Edits to a nanobody designed against a Rhizobiaceae DUF982 domain-containing protein

Target sequence: MSKWKTPVELTLDSTNHQTVHGPYAAAMLLMISWPTQNGKERERAERMCLKAVNERIDAADAREAFLSAIEEAGLTLESRGTDPLAA

Starting nanobody sequence: EVQLVESGGGLVQPGGSLRLSCVGSGRISNILYRGWYRQAPGQEPEFLARIGRSGNIQYADSVKGRFTISRDLAKSTVYLQMDYLKPEDTAVYYCNALLMSTLENAWGQGTQVTVSS

Folding the sequences together gives this model.
Amino acid sequence: MSKWKTPVELTLDSTNHQTVHGPYAAAMLLMISWPTQNGKERERAERMCLKAVNERIDAADAREAFLSAIEEAGLTLESRGTDPLAA
Amino acid sequence: EVQLVESGGGLVQPGGSLRLSCVGSGRISNILYRGWYRQAPGQEPEFLARIGRSGNIQYADSVKGRFTISRDLAKSTVYLQMDYLKPEDTAVYYCNALLMSTLENAWGQGTQVTVSS
Repeated sequence: MSKWKTPVELTLDSTNHQTVHGPYAAAMLLMISWPTQNGKERERAERMCLKAVNERIDAADAREAFLSAIEEAGLTLESRGTDPLAA
Repeated sequence: EVQLVESGGGLVQPGGSLRLSCVGSGRISNILYRGWYRQAPGQEPEFLARIGRSGNIQYADSVKGRFTISRDLAKSTVYLQMDYLKPEDTAVYYCNALLMSTLENAWGQGTQVTVSS
């Protein structure tokens, strides 16, 4: 099953933290657990992730679509690396 | 890679206003969020505001109602309008971008804002 080199960590609600390692898990969250139903980026991400599961597109493209859906939904996304502000 | 350059910092009296700018260049399409942070000496860094690809905006409670984030997509520029400035707002202000490819932040060099009589 396709996996992402860098997993996506997000919070679906105040207590529901997820680490998503690839397009299959992302598609399941989009279809079953997503807080919005009619977002354009949500719909695109679902299609892209399912295509990536079937190896019809690059898994990295599905990951970018999933990230855009997270931003659209206003969900908390964990970022990597800290900079001059880390301290 | 993304490069960010802040401008607009300076000295202002309490109650005054400043508008910060952050010009982005490079792989702008790889950006998920653009935002603003600040850090005063001896203090923890502080999130202020961010704007996402879809235009969704989030503010820290401490600045809500006084600070406004906006953008000009044609200029690849993000702004922070700061009104009713207080001495407590004195800090180095940084713009940033969260990169989709790595989920790492790119940072500008920072611009000093000083609020003093």

The site has two parts: a helical face of the target spanning Arg63 to Ala73, and the loop that follows it. Residues are numbered sequentially along each chain, not by an antibody scheme. In the starting design, binder Leu32 and Tyr33 of CDR1 and Ser54 and Asn56 of CDR2 surround target Glu71. CDR3 reaches from target Arg63, Glu64 and Leu67 to Ser79 and Arg80, while framework residues, including binder Trp107, meet target Asp83 to Ala86.

All structures and changes in binding described here are computed, and none is measured. Each mutant is built from and compared with the parent, the best design up to that point, and every edit is in the binder.

1. Gly52Ala is expected to reduce affinity sharply. In the parent, this CDR2 glycine only grazes target Glu71, and the mutant has no reliably modelled binding position. There may be too little room here for even a methyl group, or the loop may need a backbone shape that favors glycine.

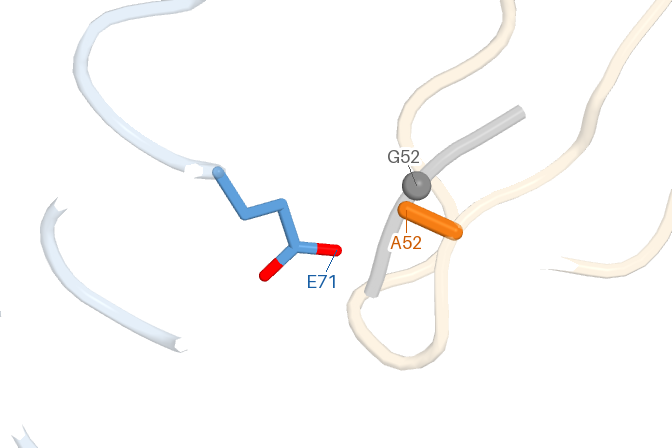
Gly52Ala beside target Glu71, with the old side chain gray, the new one orange and target residues blue, as in all close-ups. Throughout, dashed lines are the polar contacts of just the one model drawn; the discussion ignores those that don't recur across predictions.

2. Tyr33Pro is predicted to destabilize the complex greatly. The CDR1 tyrosine rests against target Glu71, whereas the proline mutant cannot be placed with confidence. Proline removes the aromatic ring and restricts the backbone, and either change could be responsible.

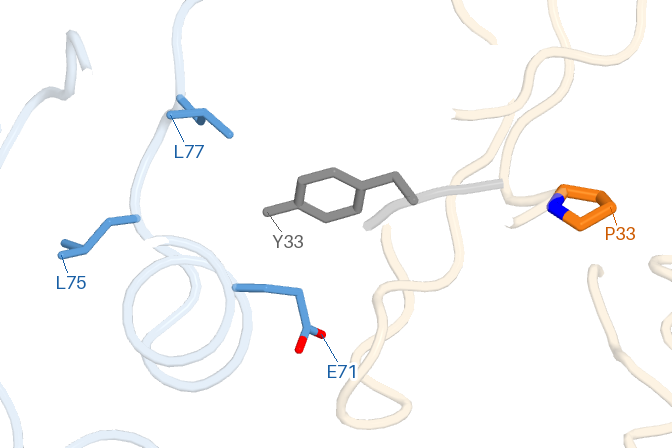
Tyr33Pro overlaid on the parent's pose, with target Glu71, Leu75 and Leu77.

3. Met100Leu + Asn105His is expected to enhance affinity, and this mutant becomes the parent. In CDR3, Leu100 keeps methionine's packing against target Glu64 and Leu67, though not its backbone hydrogen bond to Arg63. His105 forms a hydrogen bond to target Ser79, which asparagine only skimmed. Binder Arg53 gains a backbone hydrogen bond to target Glu71, while the backbone pairing of binder Leu103 with target Arg80 and some framework packing are lost. The new hydrogen bonds may outweigh these losses, but neither edit can be credited alone.

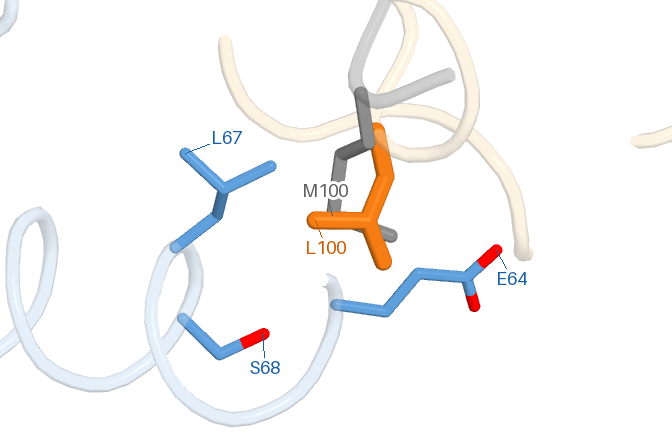
Met100Leu with target Glu64, Leu67 and Ser68.

4. For Leu32Asn + Gly52Asn, a large reduction in affinity is expected. Binder Leu32 lies against target Leu67 and Glu71 in the parent, and no dependable pose emerges for the mutant. A polar amide plausibly suits that packing role poorly, and a side chain at position 52 may again be hard to accommodate.

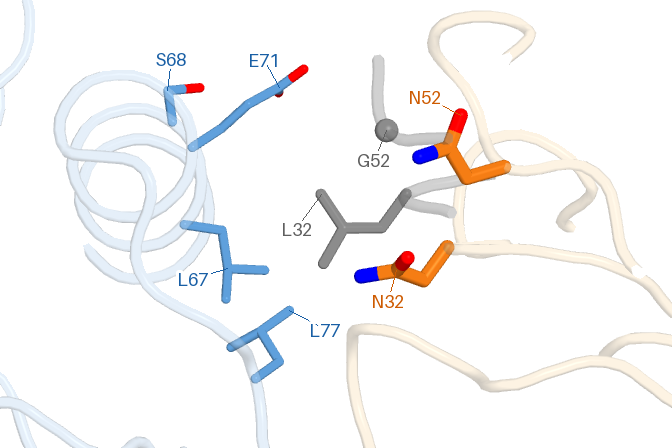
Leu32Asn + Gly52Asn with target Leu67, Ser68, Glu71 and Leu77.

5. Asn56Arg + Gln58Tyr + Leu100Gly is predicted to destabilize the complex severely. In the parent, Asn56 hydrogen-bonds to the backbone of target Glu71 and Glu72, Leu100 covers target Glu64 and Leu67, and Gln58 makes no consistent contact. The mutant's placement is uncertain. Loss of the leucine side chain is one possible cause, although the three edits cannot be separated here.

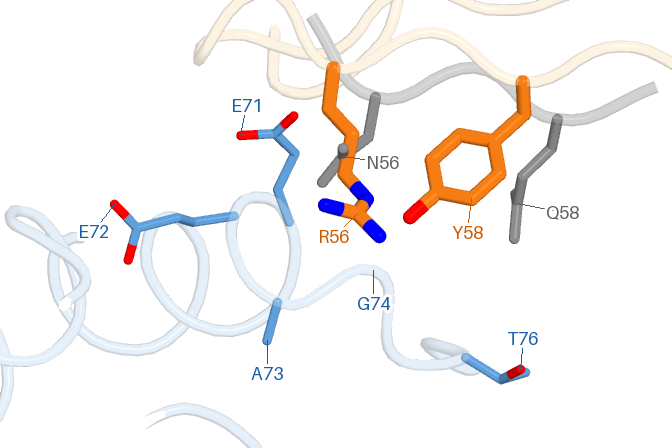
Asn56Arg + Gln58Tyr near target Glu71 to Gly74 and Thr76.

6. Leu100Ala is expected to reduce affinity. Alanine still touches target Glu64 but no longer reaches Leu67. Its backbone gains a hydrogen bond to target Arg63, and binder Arg53 and Leu103 gain bonds to target Ser68 and Arg80, respectively. These additions apparently do not make up for the lost nonpolar contact.

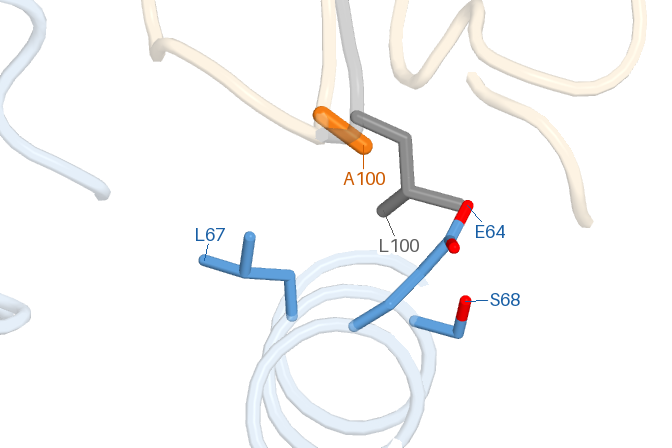
Leu100Ala facing target Glu64, Leu67 and Ser68.

7. Strong destabilization of the complex is predicted for Leu32Arg + Ser101Asp. The parent's Leu32 contacts target Leu67 and Glu71, and its Ser101 just brushes target Arg63 and Glu64. The mutant's contacts cannot be assigned reliably. A charge beside target Leu67, or an acid near target Glu64, could each be unfavorable.

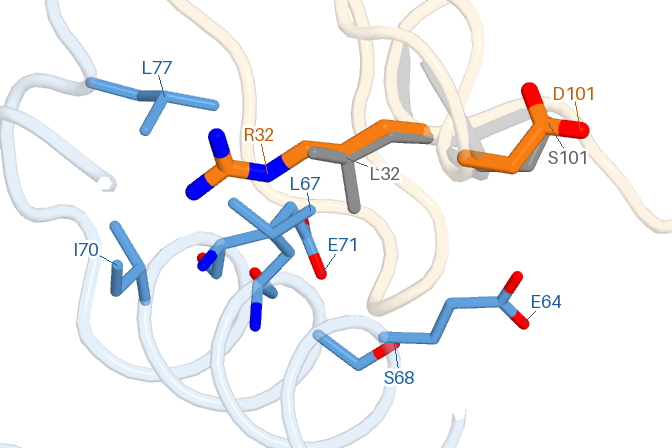
Leu32Arg + Ser101Asp superimposed on the parent's pose, with target residues including Glu64, Leu67 and Glu71.

8. Arg53Pro + Ser101Arg is expected to reduce affinity greatly. The parent has a backbone hydrogen bond from Arg53 to target Glu71, while the mutant has no well-defined binding mode. Proline lacks a backbone NH and may distort CDR2, and arginine at the lightly engaged position 101 might be repelled by target Arg63.

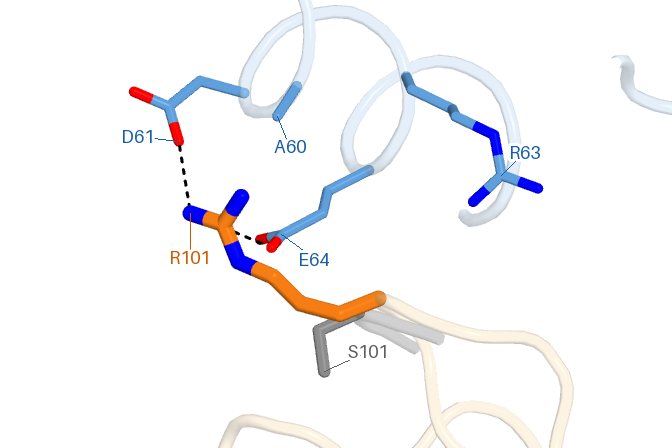
Ser101Arg near target Ala60, Asp61, Arg63 and Glu64.

9. With Gly52Arg + Arg53Ser + Leu98Phe, the complex is predicted to be strongly destabilized. Binder Gly52 and Arg53 adjoin target Glu71, and binder Leu98 makes only glancing contact with target Leu77 and Ser79. No trustworthy pose is available to explain the result, though it agrees with the earlier replacements of Gly52.

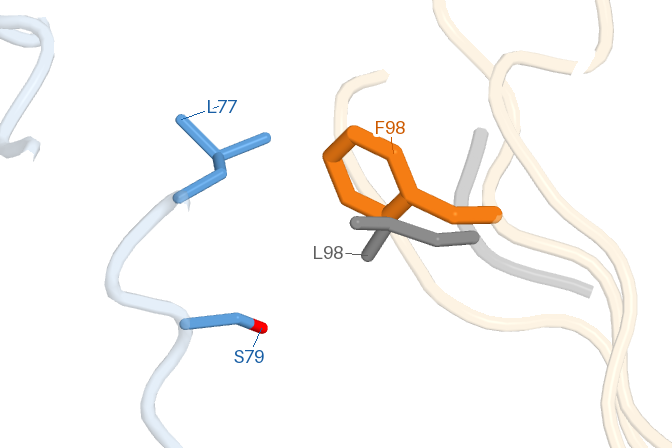
Leu98Phe overlaid on the parent's pose, with target Leu77 and Ser79.

10. Arg53Lys + Asn56Asp + Ser101Tyr is expected to reduce affinity steeply. The parent's hydrogen bonds from Arg53 and Asn56 center on target Glu71 and Glu72, and the mutant cannot be positioned reliably. Aspartate cannot donate the hydrogen bonds of an amide and brings negative charge near two glutamates, which may contribute alongside the other edits.

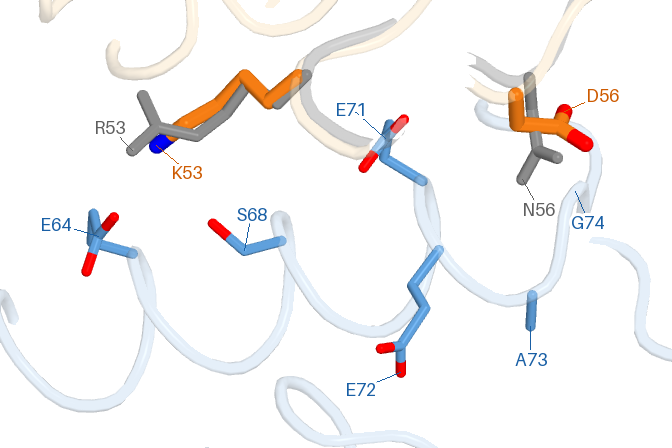
Arg53Lys + Asn56Asp with target Glu64, Ser68 and Glu71 to Gly74.

11. Ser54Leu is predicted to stabilize the complex and is carried forward. Leucine gives up serine's side-chain hydrogen bond to target Glu71, keeps the backbone one, and packs against target Glu41, Glu71 and Glu72. The pose shifts: binder Arg53 forms a salt bridge with target Glu64, and binder Gly55 adds a backbone hydrogen bond to target Glu71. Binder Leu32, Asn56 and Leu103 each lose a contact. The benefit may come from covering the nonpolar stems of the glutamates, from the rearrangement, or from both.

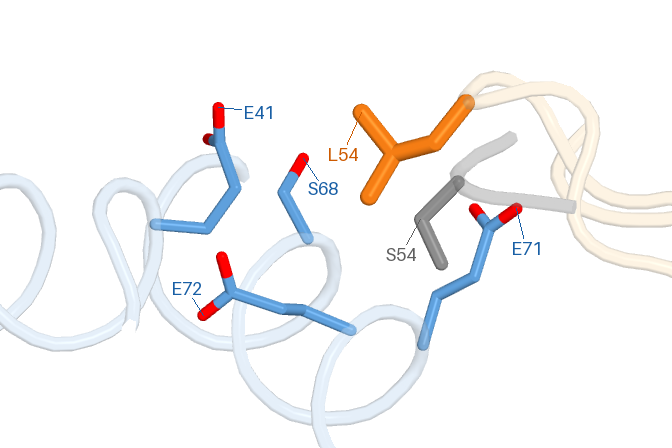
Ser54Leu among target Glu41, Ser68, Glu71 and Glu72.

12. Reduced affinity is expected for Leu100Asn. Asparagine retains this parent's backbone bond to target Arg63 but trades packing against target Glu64 and Leu67 for a hydrogen bond to Glu64. Binder Ser101 also loses its backbone bond to target Arg63. As with alanine, a polar contact seems a poor substitute for covering target Leu67.

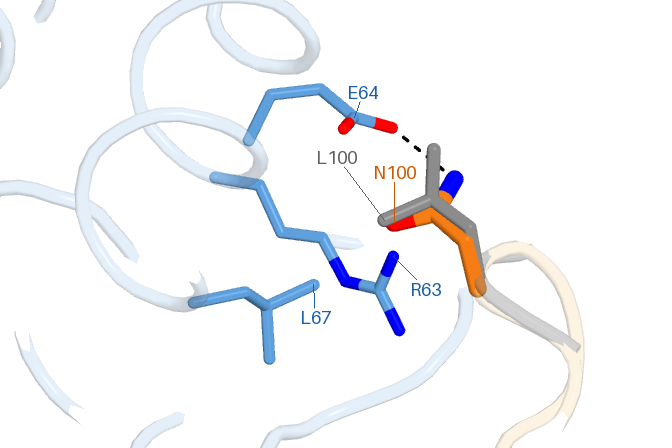
Leu100Asn with target Arg63, Glu64 and Leu67.

13. Leu100Phe + Ser101Gly is predicted to destabilize the complex greatly. Phenylalanine stays on target Leu67 but loses Glu64, and both positions keep their backbone hydrogen bonds. So modest a change in contacts does not account for the size of the effect. An ill-fitting ring or a more flexible CDR3 could contribute.

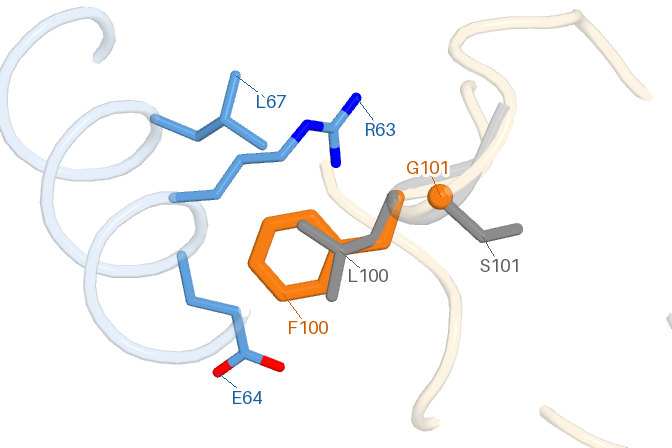
Leu100Phe + Ser101Gly beside target Arg63, Glu64 and Leu67.

14. Leu54Ser + Gln58Lys + Leu103Thr is expected to enhance affinity, and all three edits pass into the parent. Thr103 exchanges leucine's backbone pairing with target Arg80 for a hydrogen bond to target Arg63 and packing against Leu67, a setting that may suit its hydroxyl and methyl groups. The restored Ser54 regains its side-chain bond to target Glu71, while Lys58 has no lasting contact. Binder Leu32 and Asn56 recover their earlier contacts, and the Arg53 salt bridge and the backbone bonds from Gly55 and Asn56 to target Glu71 disappear. The share of each edit is unresolved.

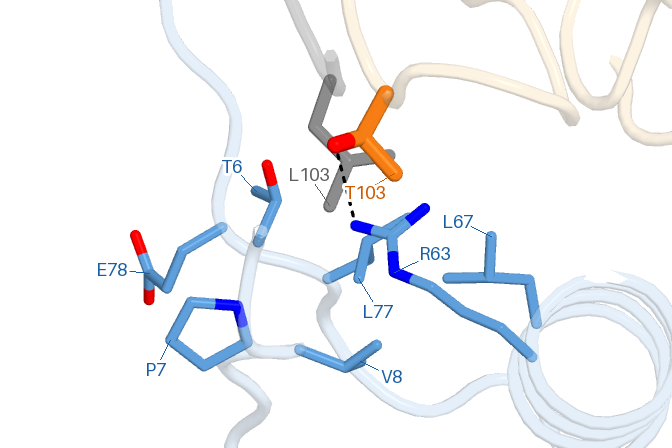
Leu103Thr with target residues including Thr6, Arg63, Leu67 and Leu77.

15. Tyr33Val + Gly52Asn + Leu100Phe is predicted to destabilize the complex severely. The edits alter two residues next to target Glu71 and the leucine that lies on target Glu64 and Leu67, and the resulting pose is unreliable. Each position has already figured in an unfavorable mutant, so any of them could be responsible.

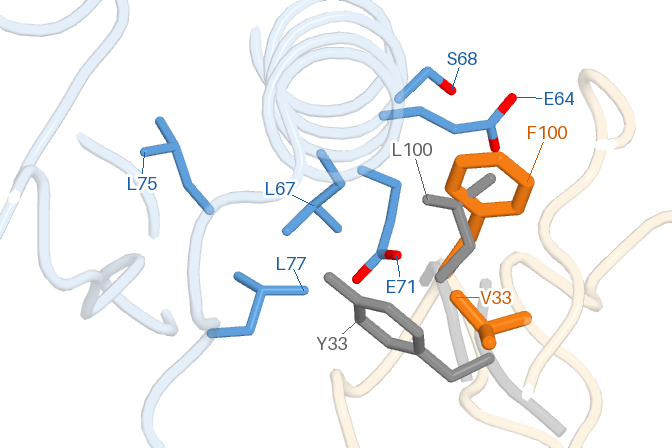
Tyr33Val + Leu100Phe laid over the parent's pose, with target residues including Glu64, Leu67 and Glu71.

16. Asn56Arg is expected to leave affinity essentially unchanged, and the parent is retained. Arginine keeps the hydrogen bond to the backbone of target Glu72, loses that to Glu71 and leans against Gly74. Binder Leu98 also gains contact with target Ser79. The exchange appears even, which suggests that this edit alone does not explain mutant 5.

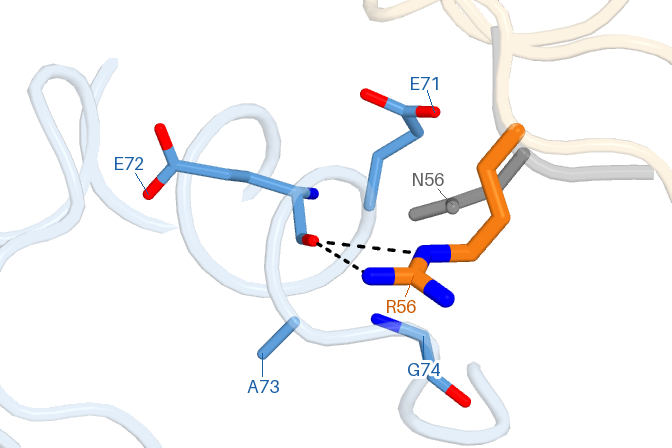
Asn56Arg alongside target Glu71, Glu72, Ala73 and Gly74.

17. Leu100Tyr is expected to reduce affinity sharply. Tyrosine preserves the packing against target Glu64 and Leu67 and adds hydrogen bonds to target Arg63 and Ser68, so the local contacts do not explain the loss. Farther away, binder Pro45 and Tyr94 slip from target Pro84 to Leu85, and binder His105 leaves target Gly81. The larger ring may disturb how the nanobody sits on the loop.

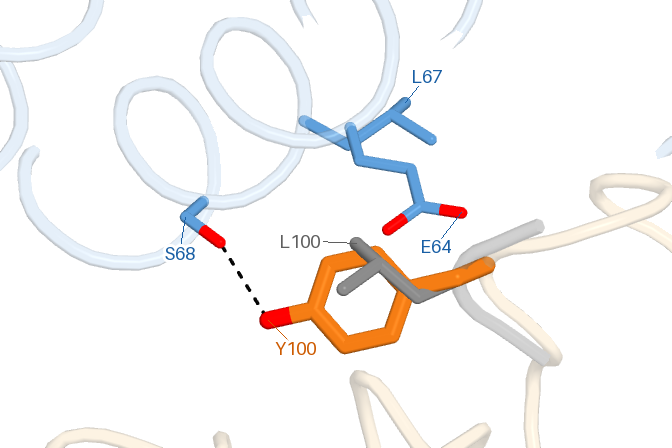
Leu100Tyr with target Glu64, Leu67 and Ser68.

18. A large destabilization of the complex is predicted for Leu100His. Leucine's packing against target Glu64 and Leu67 gives way to a pose too uncertain to interpret. Together with the other replacements, this suggests that the position prefers a medium-sized aliphatic side chain to a small, polar or aromatic one.

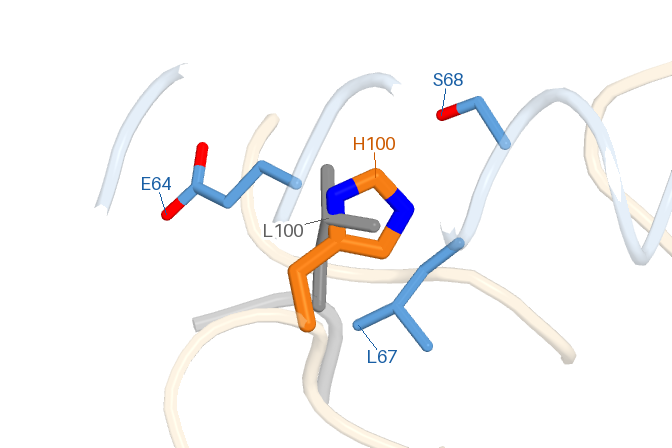
Leu100His facing target Glu64, Leu67 and Ser68.

19. Arg53Tyr + Asn56Gln is expected to reduce affinity greatly. Both parent residues hydrogen-bond to target Glu71, with Asn56 also reaching Glu72, but the mutant has no dependable placement. Because position 56 tolerates arginine, the loss of Arg53 may matter more, although neither edit is tested alone.

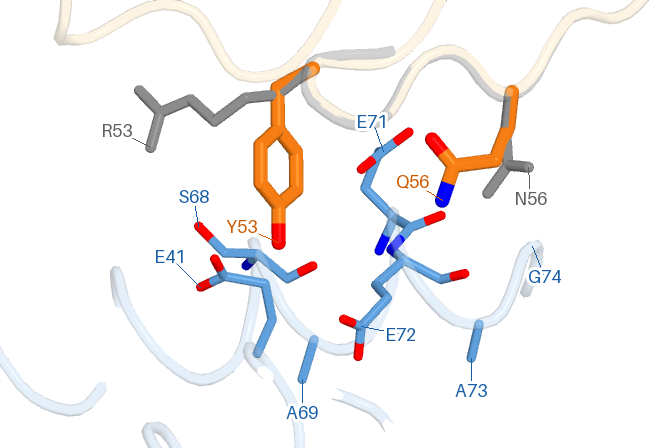
Arg53Tyr + Asn56Gln overlaid on the parent's pose, with target residues including Glu41, Ser68, Glu71 and Glu72.

The best design overall is mutant 14, which is expected to have greatly enhanced affinity relative to the start and has a confidently modelled interface. It carries Gln58Lys + Met100Leu + Leu103Thr + Asn105His, with position 54 returned to serine.

Final nanobody sequence: EVQLVESGGGLVQPGGSLRLSCVGSGRISNILYRGWYRQAPGQEPEFLARIGRSGNIKYADSVKGRFTISRDLAKSTVYLQMDYLKPEDTAVYYCNALLLSTTEHAWGQGTQVTVSS

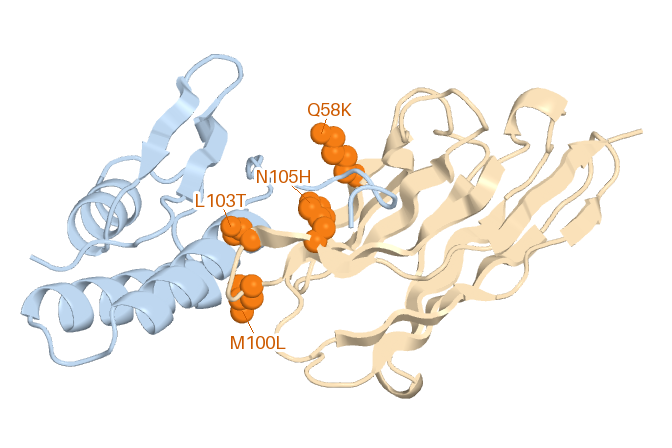
The whole final complex, with the target pale blue, the binder pale orange and the side chains that differ from the start as orange spheres.

The predictions favor a binder that encloses target Glu71, with packing from Leu32 and Tyr33 and hydrogen bonds from Ser54, Asn56 and the backbone of Arg53. Glycine is preferred at binder position 52. Position 56 also accepts arginine, and position 54 takes serine or leucine, with leucine ahead in the only isolated comparison.

Against target Glu64 and Leu67, the predictions favor a medium-sized aliphatic residue such as leucine at binder position 100. The best design adds a small hydroxyl-bearing side chain, Thr103, beside target Arg63 and Leu67, and a hydrogen-bonding ring, His105, at target Ser79, though each is supported only in combination with other edits. Framework Tyr37, Pro45, Tyr94 and Trp107, which are never varied, supply ring surfaces for the target loop from Gly81 to Pro84.

The clearest things to avoid are a side chain at binder position 52, proline at 33, and small, polar or aromatic residues at 100. Polar or charged residues at 32 and replacements of Arg53 or Ser101 also look unfavorable, but only in combined edits. Extra hydrogen bonds do not raise predicted affinity when they come at the cost of the nonpolar fit at position 100.